The starting design was a nanobody of 114 residues, modelled against a largely helical face of acyl carrier protein from Bacillota, with both its CDR loops and its framework making contact. All structures and effects on binding described here were inferred by computation, not observed in experiments.

Target sequence: MLAKLKEIIASIMKIDVSGITEASRLKEDLKADSLDKINMLMALEEAYDIEMDEDEALAFKTVGDVVEYLAKEL

Starting nanobody: QVQLVESGGGLVQAGGSLRLSCAASGSIAEFRILGWYRQAPGKQRELVAAILSSGKIEYADSVKGRFTLSRDNAKNTVYLQMNSLKPEDTAVYYCNVYDRRQYWGQGTQVTVSS

Residues are numbered sequentially along each chain, not by an antibody scheme. The nanobody's Ile33, Leu47, Leu52, Tyr98 and Gln102 covered a hydrophobic patch formed by target Leu35, Ile38 and Met42. Beside it lay an acidic rim, where the binder's Arg32 formed salt bridges with target Glu45, Glu51 and Glu54. From the framework, Tyr37 hydrogen-bonded to target Asn39 and Gln44 rested against target Lys14. Each step mutated the best design so far, called the reference, and was compared with it.

The first step combined Leu52His in CDR2 with Tyr98Arg in CDR3. Leu52 had rested on target Ile38, while Tyr98 had lain against target Met42 and Glu45, hydrogen-bonding to the latter. The variant was predicted to bind far worse. It could not be placed reliably on the target, perhaps because both mutations made hydrophobic contacts more polar.

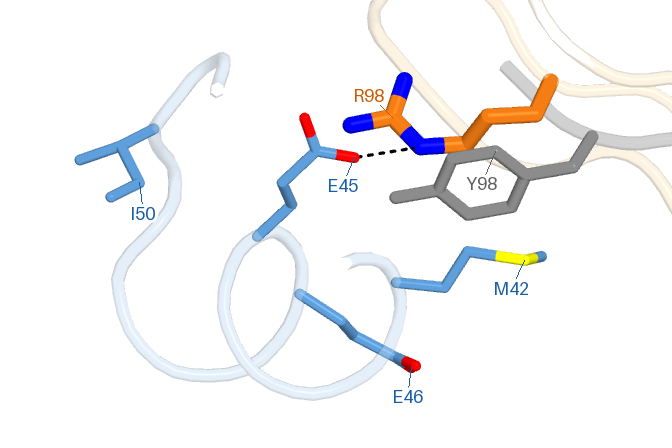
Tyr98Arg near target Met42, Glu45, Glu46 and Ile50, with the old side chain in gray, the new in orange and target residues in blue. These views use one predicted model apiece and draw its polar contacts as dashes; the text counts only contacts that most of the models share.

Step 2 changed CDR3 through Tyr98Asp and Arg101Lys. The tyrosine had covered target Met42 and Glu45, whereas Arg101 had only grazed target Glu46. Predicted binding was reduced, and no dependable pose emerged. Aspartate would strip away the ring and bring negative charge to an acidic surface, making it the likelier cause.

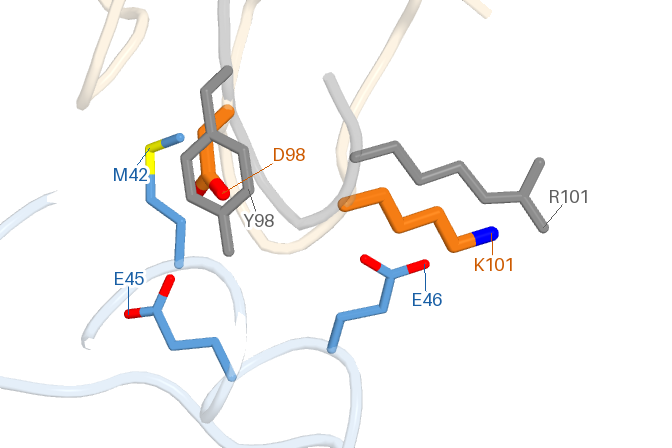
Tyr98Asp and Arg101Lys with target Met42, Glu45 and Glu46.

In step 3, Ile33Asn in CDR1 accompanied Tyr59Met in CDR2. Ile33 had contacted target Met42 and Glu54, and Tyr59 had brushed target Leu35. This design was expected to be a much weaker binder. Its placement was uncertain, but a polar amide would plausibly be a poor partner for methionine.

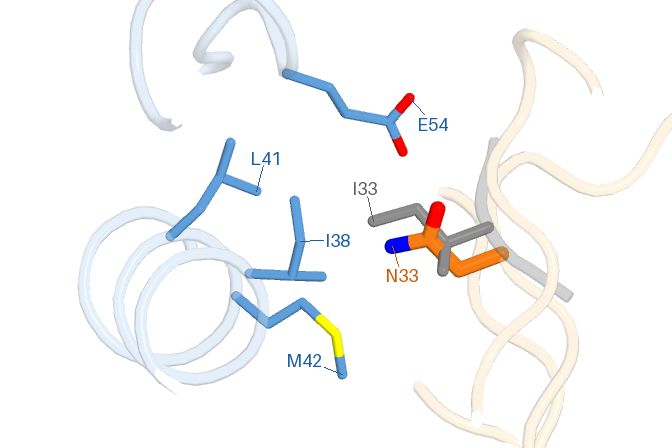
Ile33Asn among target Ile38, Leu41, Met42 and Glu54.

Step 4 introduced Leu52Tyr and Ser54Ile into CDR2, where the leucine had met target Ile38 and the serine had lightly touched target Glu54 and Asp55. The pair was predicted to bind worse. Tyr52 reached target Ile38, Glu54 and Leu58, and Ile54 lay against target Glu54 and Asp55. Elsewhere, the binder's Gln44 lost target Lys14 and its Asp99 approached the like-charged target Glu51, suggesting that the added bulk shifted the nanobody unfavorably.

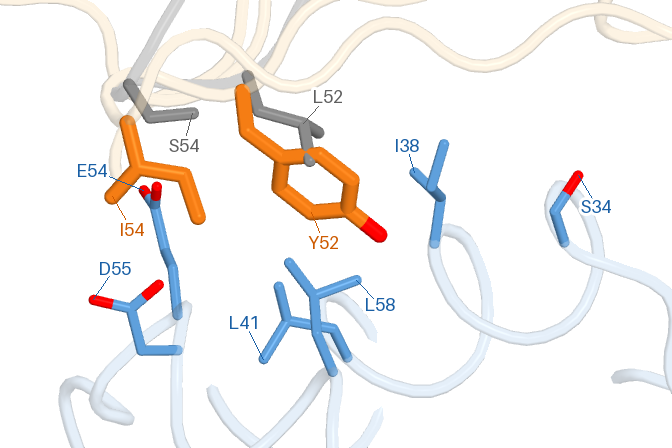
Leu52Tyr and Ser54Ile with target Ile38, Glu54, Asp55 and Leu58.

Ala50Ser and Leu52Lys made up step 5. Ala50 had been in marginal contact with target Leu35, near Leu52 on target Ile38. Predicted binding was reduced. Without a trustworthy pose, the contacts could not show which mutation was responsible.

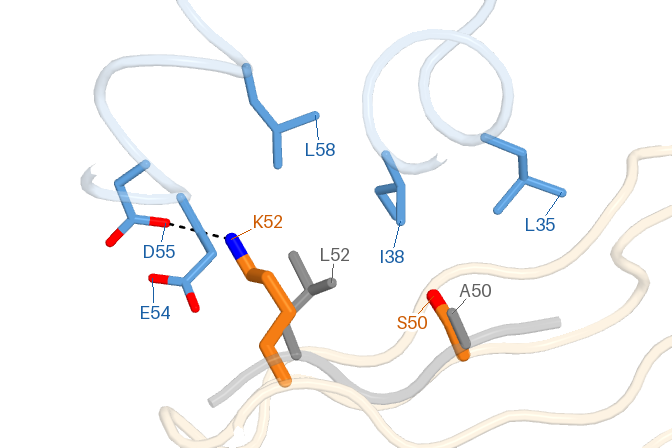
Ala50Ser and Leu52Lys near target Leu35, Ile38, Glu54 and Leu58.

Step 6 paired Leu52Lys with Arg100Lys, replacing the leucine on target Ile38 and a CDR3 arginine that had skimmed target Glu46 and Asp49. Predicted binding was essentially unchanged, and the starting design remained the reference. Lys52 lay against target Ile38 and Leu58, presumably using its hydrocarbon stem. Since lysine could be tolerated here, the preceding loss may have come from Ala50Ser or from that particular combination.

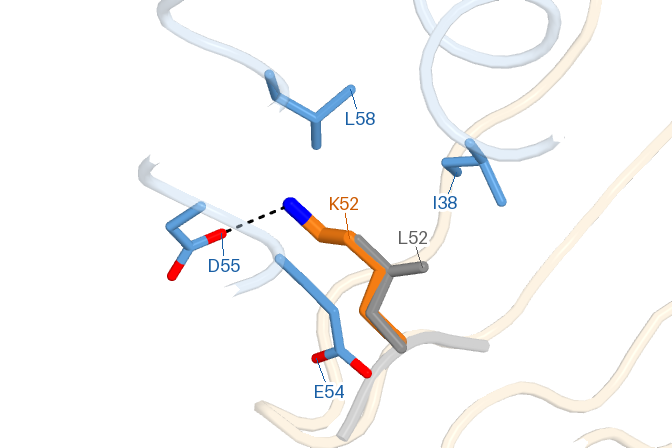
Leu52Lys beside target Ile38, Glu54, Asp55 and Leu58.

In step 7 the mutations were Tyr98Phe and Asp99Arg. Tyr98 had packed against target Met42 and hydrogen-bonded to target Glu45, while Asp99 had no persistent partner. The variant was predicted to bind better and became the reference. Phe98 kept the packing without the hydrogen bond, and Arg99 formed a salt bridge with target Glu51. Reversing a negative charge beside the acidic rim probably helped, although the mutations were not tested separately.

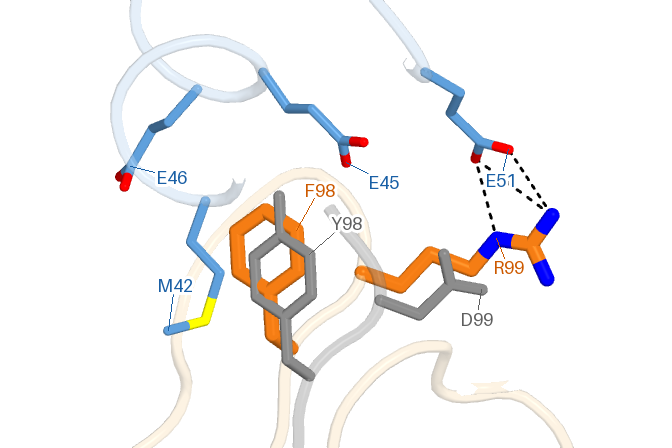
Tyr98Phe and Asp99Arg with target Met42, Glu45, Glu46 and Glu51.

Step 8 tested Arg32His and Arg100Asn. In the new reference, Arg32 of CDR1 had formed salt bridges with target Glu45 and Glu54 and a hydrogen bond to the backbone of target Met52, while Arg100 had paired with target Asp49. A weaker binder was expected. His32 retained only a hydrogen bond to target Glu45, and Asn100 made glancing contacts, so the loss of charge pairing was the likely reason.

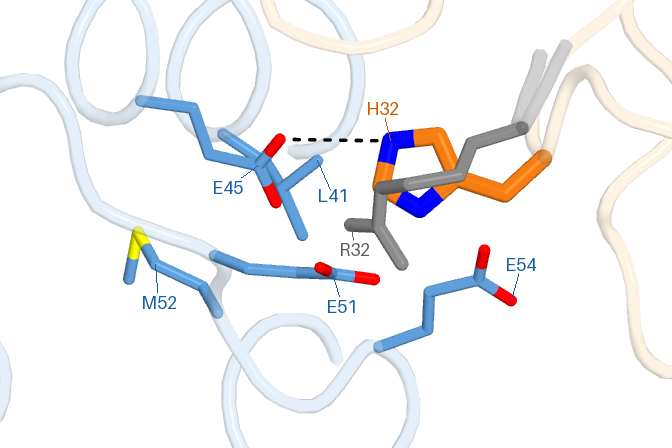
Arg32His near target Glu45, Glu51, Met52 and Glu54.

Step 9 brought Glu58Phe in CDR2 and Asn96Thr in CDR3. Glu58 had lain against target Ser34 and Ile38, and Asn96 had made no lasting contact. Predicted binding improved, and both mutations were carried forward. Phe58 kept those neighbors and also reached target Leu58, while Thr96 stayed out of contact. The binder's Leu47 gained target Ile38 as well, suggesting fuller coverage of the hydrophobic patch.

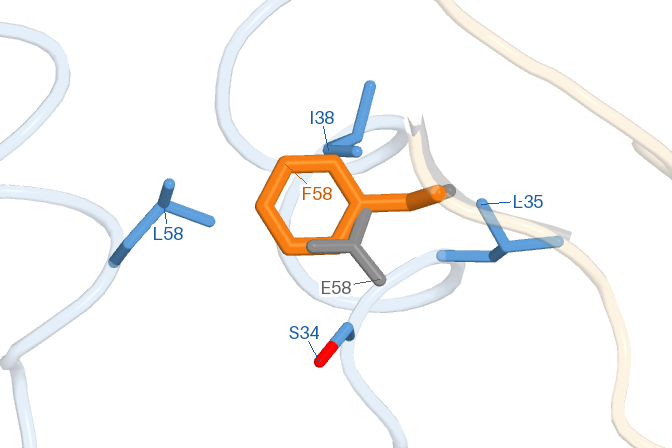
Glu58Phe with target Ser34, Leu35, Ile38 and Leu58.

Step 10 combined Phe58Glu with Tyr59Phe. Phe58 had spanned target Ser34, Ile38 and Leu58, whereas Tyr59 had just reached target Leu35. The design was predicted to bind worse. Glu58 hydrogen-bonded to target Ser34 but lost target Leu58, and Phe59 remained peripheral. Because Thr96 was still present, this supported, without proving, a role for the ring at position 58 in the earlier gain.

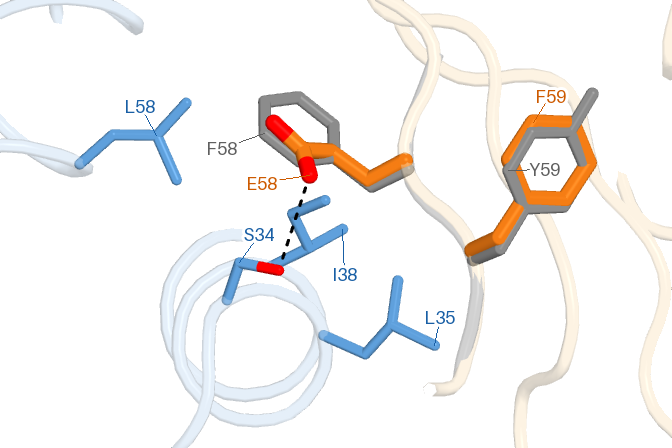
Phe58Glu and Tyr59Phe beside target Ser34, Leu35, Ile38 and Leu58.

Ser53Arg and Phe98Lys followed in step 11. Ser53 of CDR2 had hydrogen-bonded to target Glu54 through both backbone and side chain, and Phe98 had covered target Met42 and Glu45. Predicted binding was greatly reduced. Lys98 kept those neighbors and formed a salt bridge with target Glu45, but Arg53 found no stable partner and the binder's Arg99 lost target Glu51. A new charge pair apparently could not make up for the missing ring and polar contacts.

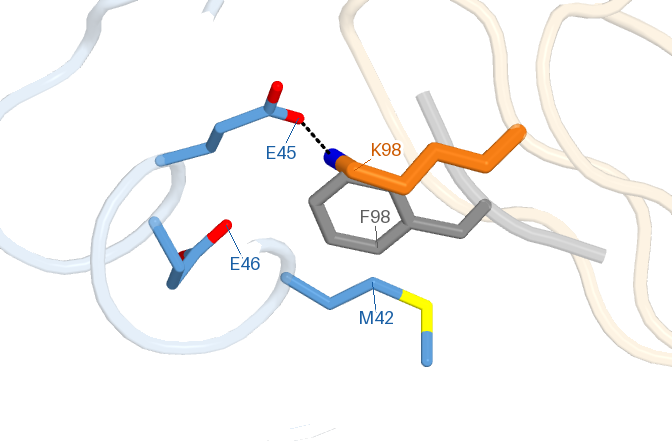
Phe98Lys near target Met42, Glu45 and Glu46.

Step 12 introduced Ser54Phe and Phe98Ile. Ser54 had made a backbone hydrogen bond to target Glu54, and Phe98 had rested on target Met42 and Glu45. The variant was expected to be a far weaker binder, and its position on the target was unresolved. Bulk at position 54, as in step 4, or a branched replacement for the flat ring could have been responsible.

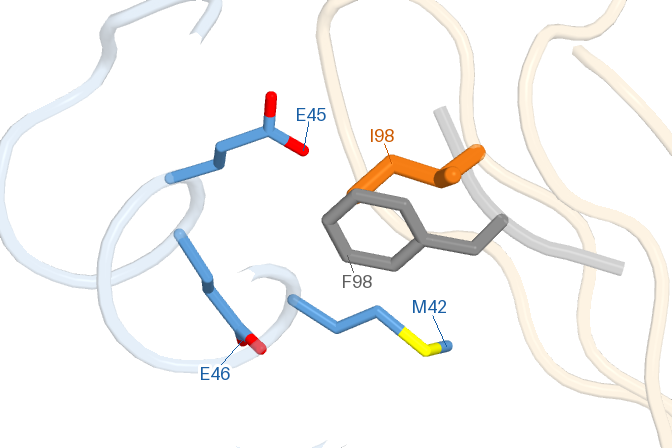
Phe98Ile with target Met42, Glu45 and Glu46.

In step 13, Phe98Met and Arg99Asn replaced the ring over target Met42 and Glu45 and the arginine paired with target Glu51. This design was predicted to bind much worse. Met98 retained the ring's neighbors, but Asn99 scarcely reached target Glu51, and the binder's Gln102 left target Met42. Lost charge and looser CDR3 packing may both have contributed.

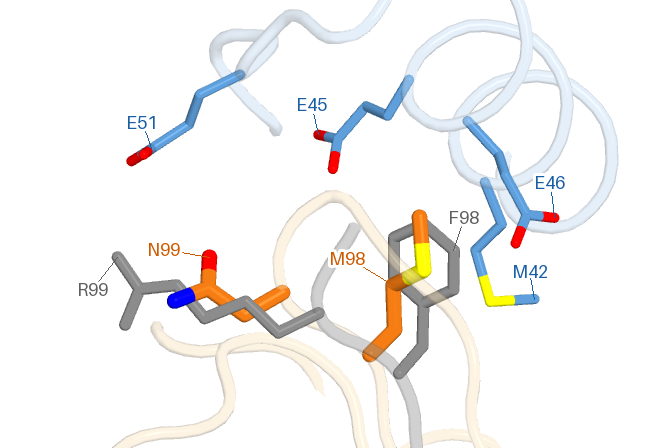
Phe98Met and Arg99Asn beside target Met42, Glu45, Glu46 and Glu51.

Step 14 joined Leu34Pro in CDR1 to Ser53Arg. Leu34 had no regular contact with the target, while Ser53 had hydrogen-bonded to target Glu54. The result was expected to be a stronger binder and became the reference. Arg53 kept the backbone hydrogen bond and paired with target Glu51, as the binder's Arg32 gave up target Glu51 and Met52. Pro34 made no steady contact but may have reshaped the adjoining loop, since Arg53 had found no partner in step 11.

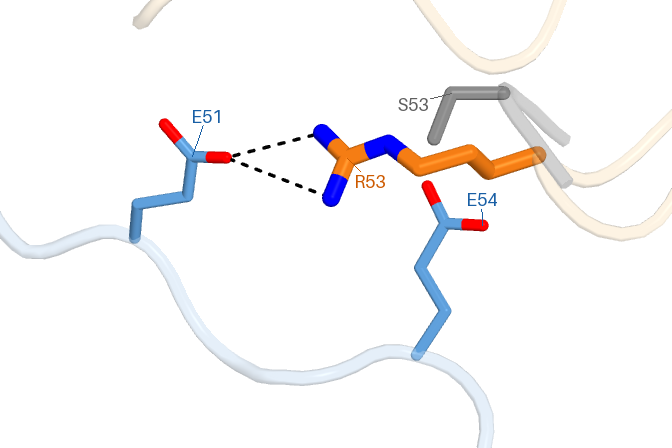
Ser53Arg with target Glu51 and Glu54.

Step 15 tested Ile33Phe and Phe58Glu. Ile33 had sat against target Ile38 and Met42, and Phe58 against target Ser34, Ile38 and Leu58. Predicted binding was sharply reduced. Phe33 additionally reached target Leu41 and Glu54, but Glu58 lost target Leu58 and the binder's Leu47 lost target Ile38. The drop was larger than in step 10, which also included Phe58Glu, hinting that a ring at position 33 crowded the interface.

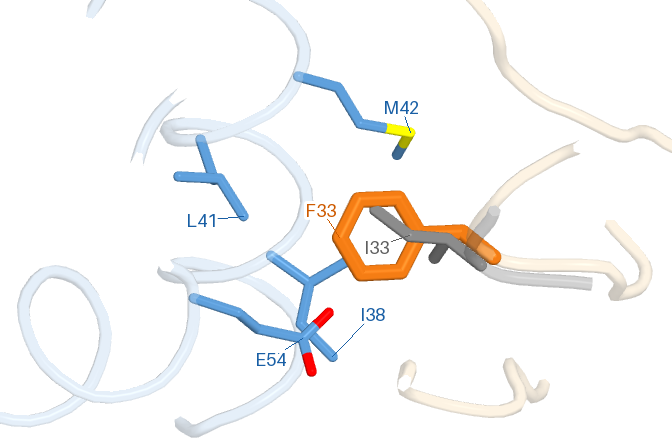
Ile33Phe among target Ile38, Leu41, Met42 and Glu54.

Glu30Ala and Arg100Lys were made in step 16. Glu30 of CDR1 had no consistent partner, and Arg100 had formed a salt bridge with target Asp49. Predicted binding stayed about the same, so the reference was kept. Ala30 remained out of contact and Lys100 only brushed target Glu46 and Asp49, suggesting that this outlying salt bridge contributed little.

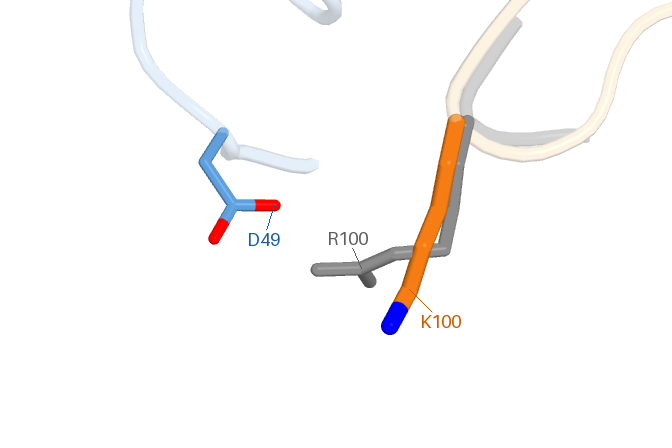
Arg100Lys beside target Asp49.

Step 17 restored two starting residues through Arg53Ser and Phe98Tyr. Arg53 had engaged target Glu51 and Glu54, and Phe98 target Met42 and Glu45. Predicted binding was effectively unchanged, and the reference stood. The restored hydroxyls hydrogen-bonded to target Glu54 and Glu45, respectively. Unless opposing effects cancelled, the gains in steps 7 and 14 may have owed more to Arg99 and Pro34 than to their companion mutations.

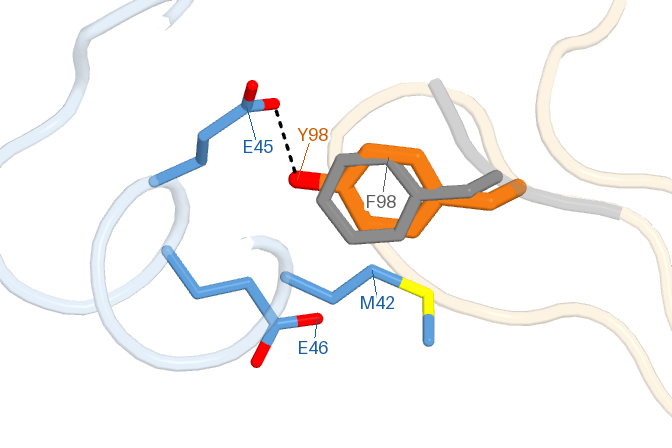
Phe98Tyr near target Met42, Glu45 and Glu46.

Step 18 combined Arg53Tyr with Arg101Gln. Arg53 had formed a salt bridge with target Glu51, and Arg101 had grazed target Glu46. The variant was predicted to bind worse. Tyr53 kept only the backbone hydrogen bond to target Glu54, while Gln101 stayed marginal. Tyrosine supplied neither arginine's salt bridge nor serine's side-chain hydrogen bond, which, along with the lower positive charge, could explain the loss.

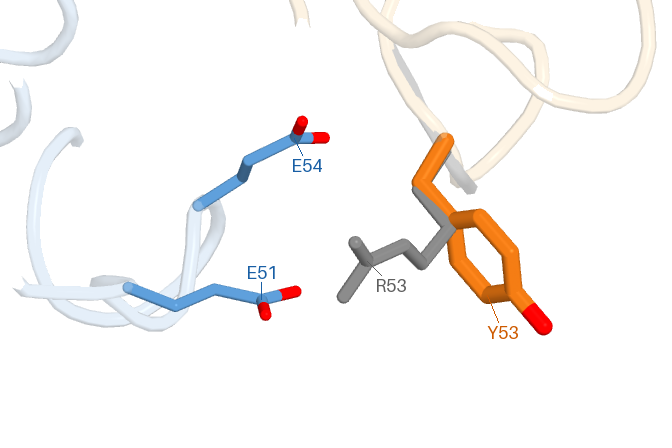
Arg53Tyr with target Glu51 and Glu54.

The best design overall was that of step 14, carrying Leu34Pro, Ser53Arg, Glu58Phe, Asn96Thr, Tyr98Phe and Asp99Arg. It was predicted to bind far better than the starting nanobody, and its interface was modelled with confidence.

Final nanobody: QVQLVESGGGLVQAGGSLRLSCAASGSIAEFRIPGWYRQAPGKQRELVAAILRSGKIFYADSVKGRFTLSRDNAKNTVYLQMNSLKPEDTAVYYCTVFRRRQYWGQGTQVTVSS

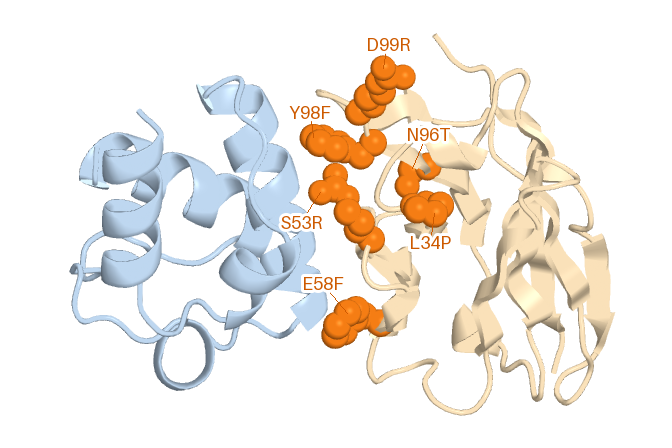
The final complex, with the target in pale blue, the binder in pale orange and side chains that differ from the start as orange spheres.

The predictions favored a binder that covered the target's hydrophobic patch and met its acidic rim with positive charge. The cover came from Ile33 on target Ile38 and Met42, Leu52 and Phe58 on target Ile38 and Leu58, and phenylalanine or tyrosine at position 98 on target Met42. Framework residues Tyr37, Gln44 and Leu47 added contacts but were never varied. At the rim, the favored design had Arg32 paired with target Glu45 and Glu54, and arginine at position 53, where serine also appeared acceptable. Arg99 and Pro34 arrived with predicted gains, although neither was among the main final contacts.

Designs fared worse in the predictions whenever binder position 98 lost its aromatic ring, position 33 became polar or bulky, position 54 was enlarged or position 58 returned to glutamate, and whenever arginines facing the rim were replaced by neutral residues. Because the mutations came in pairs, the most consistent warning was the one repeated with several different partners: avoid removing the ring at position 98.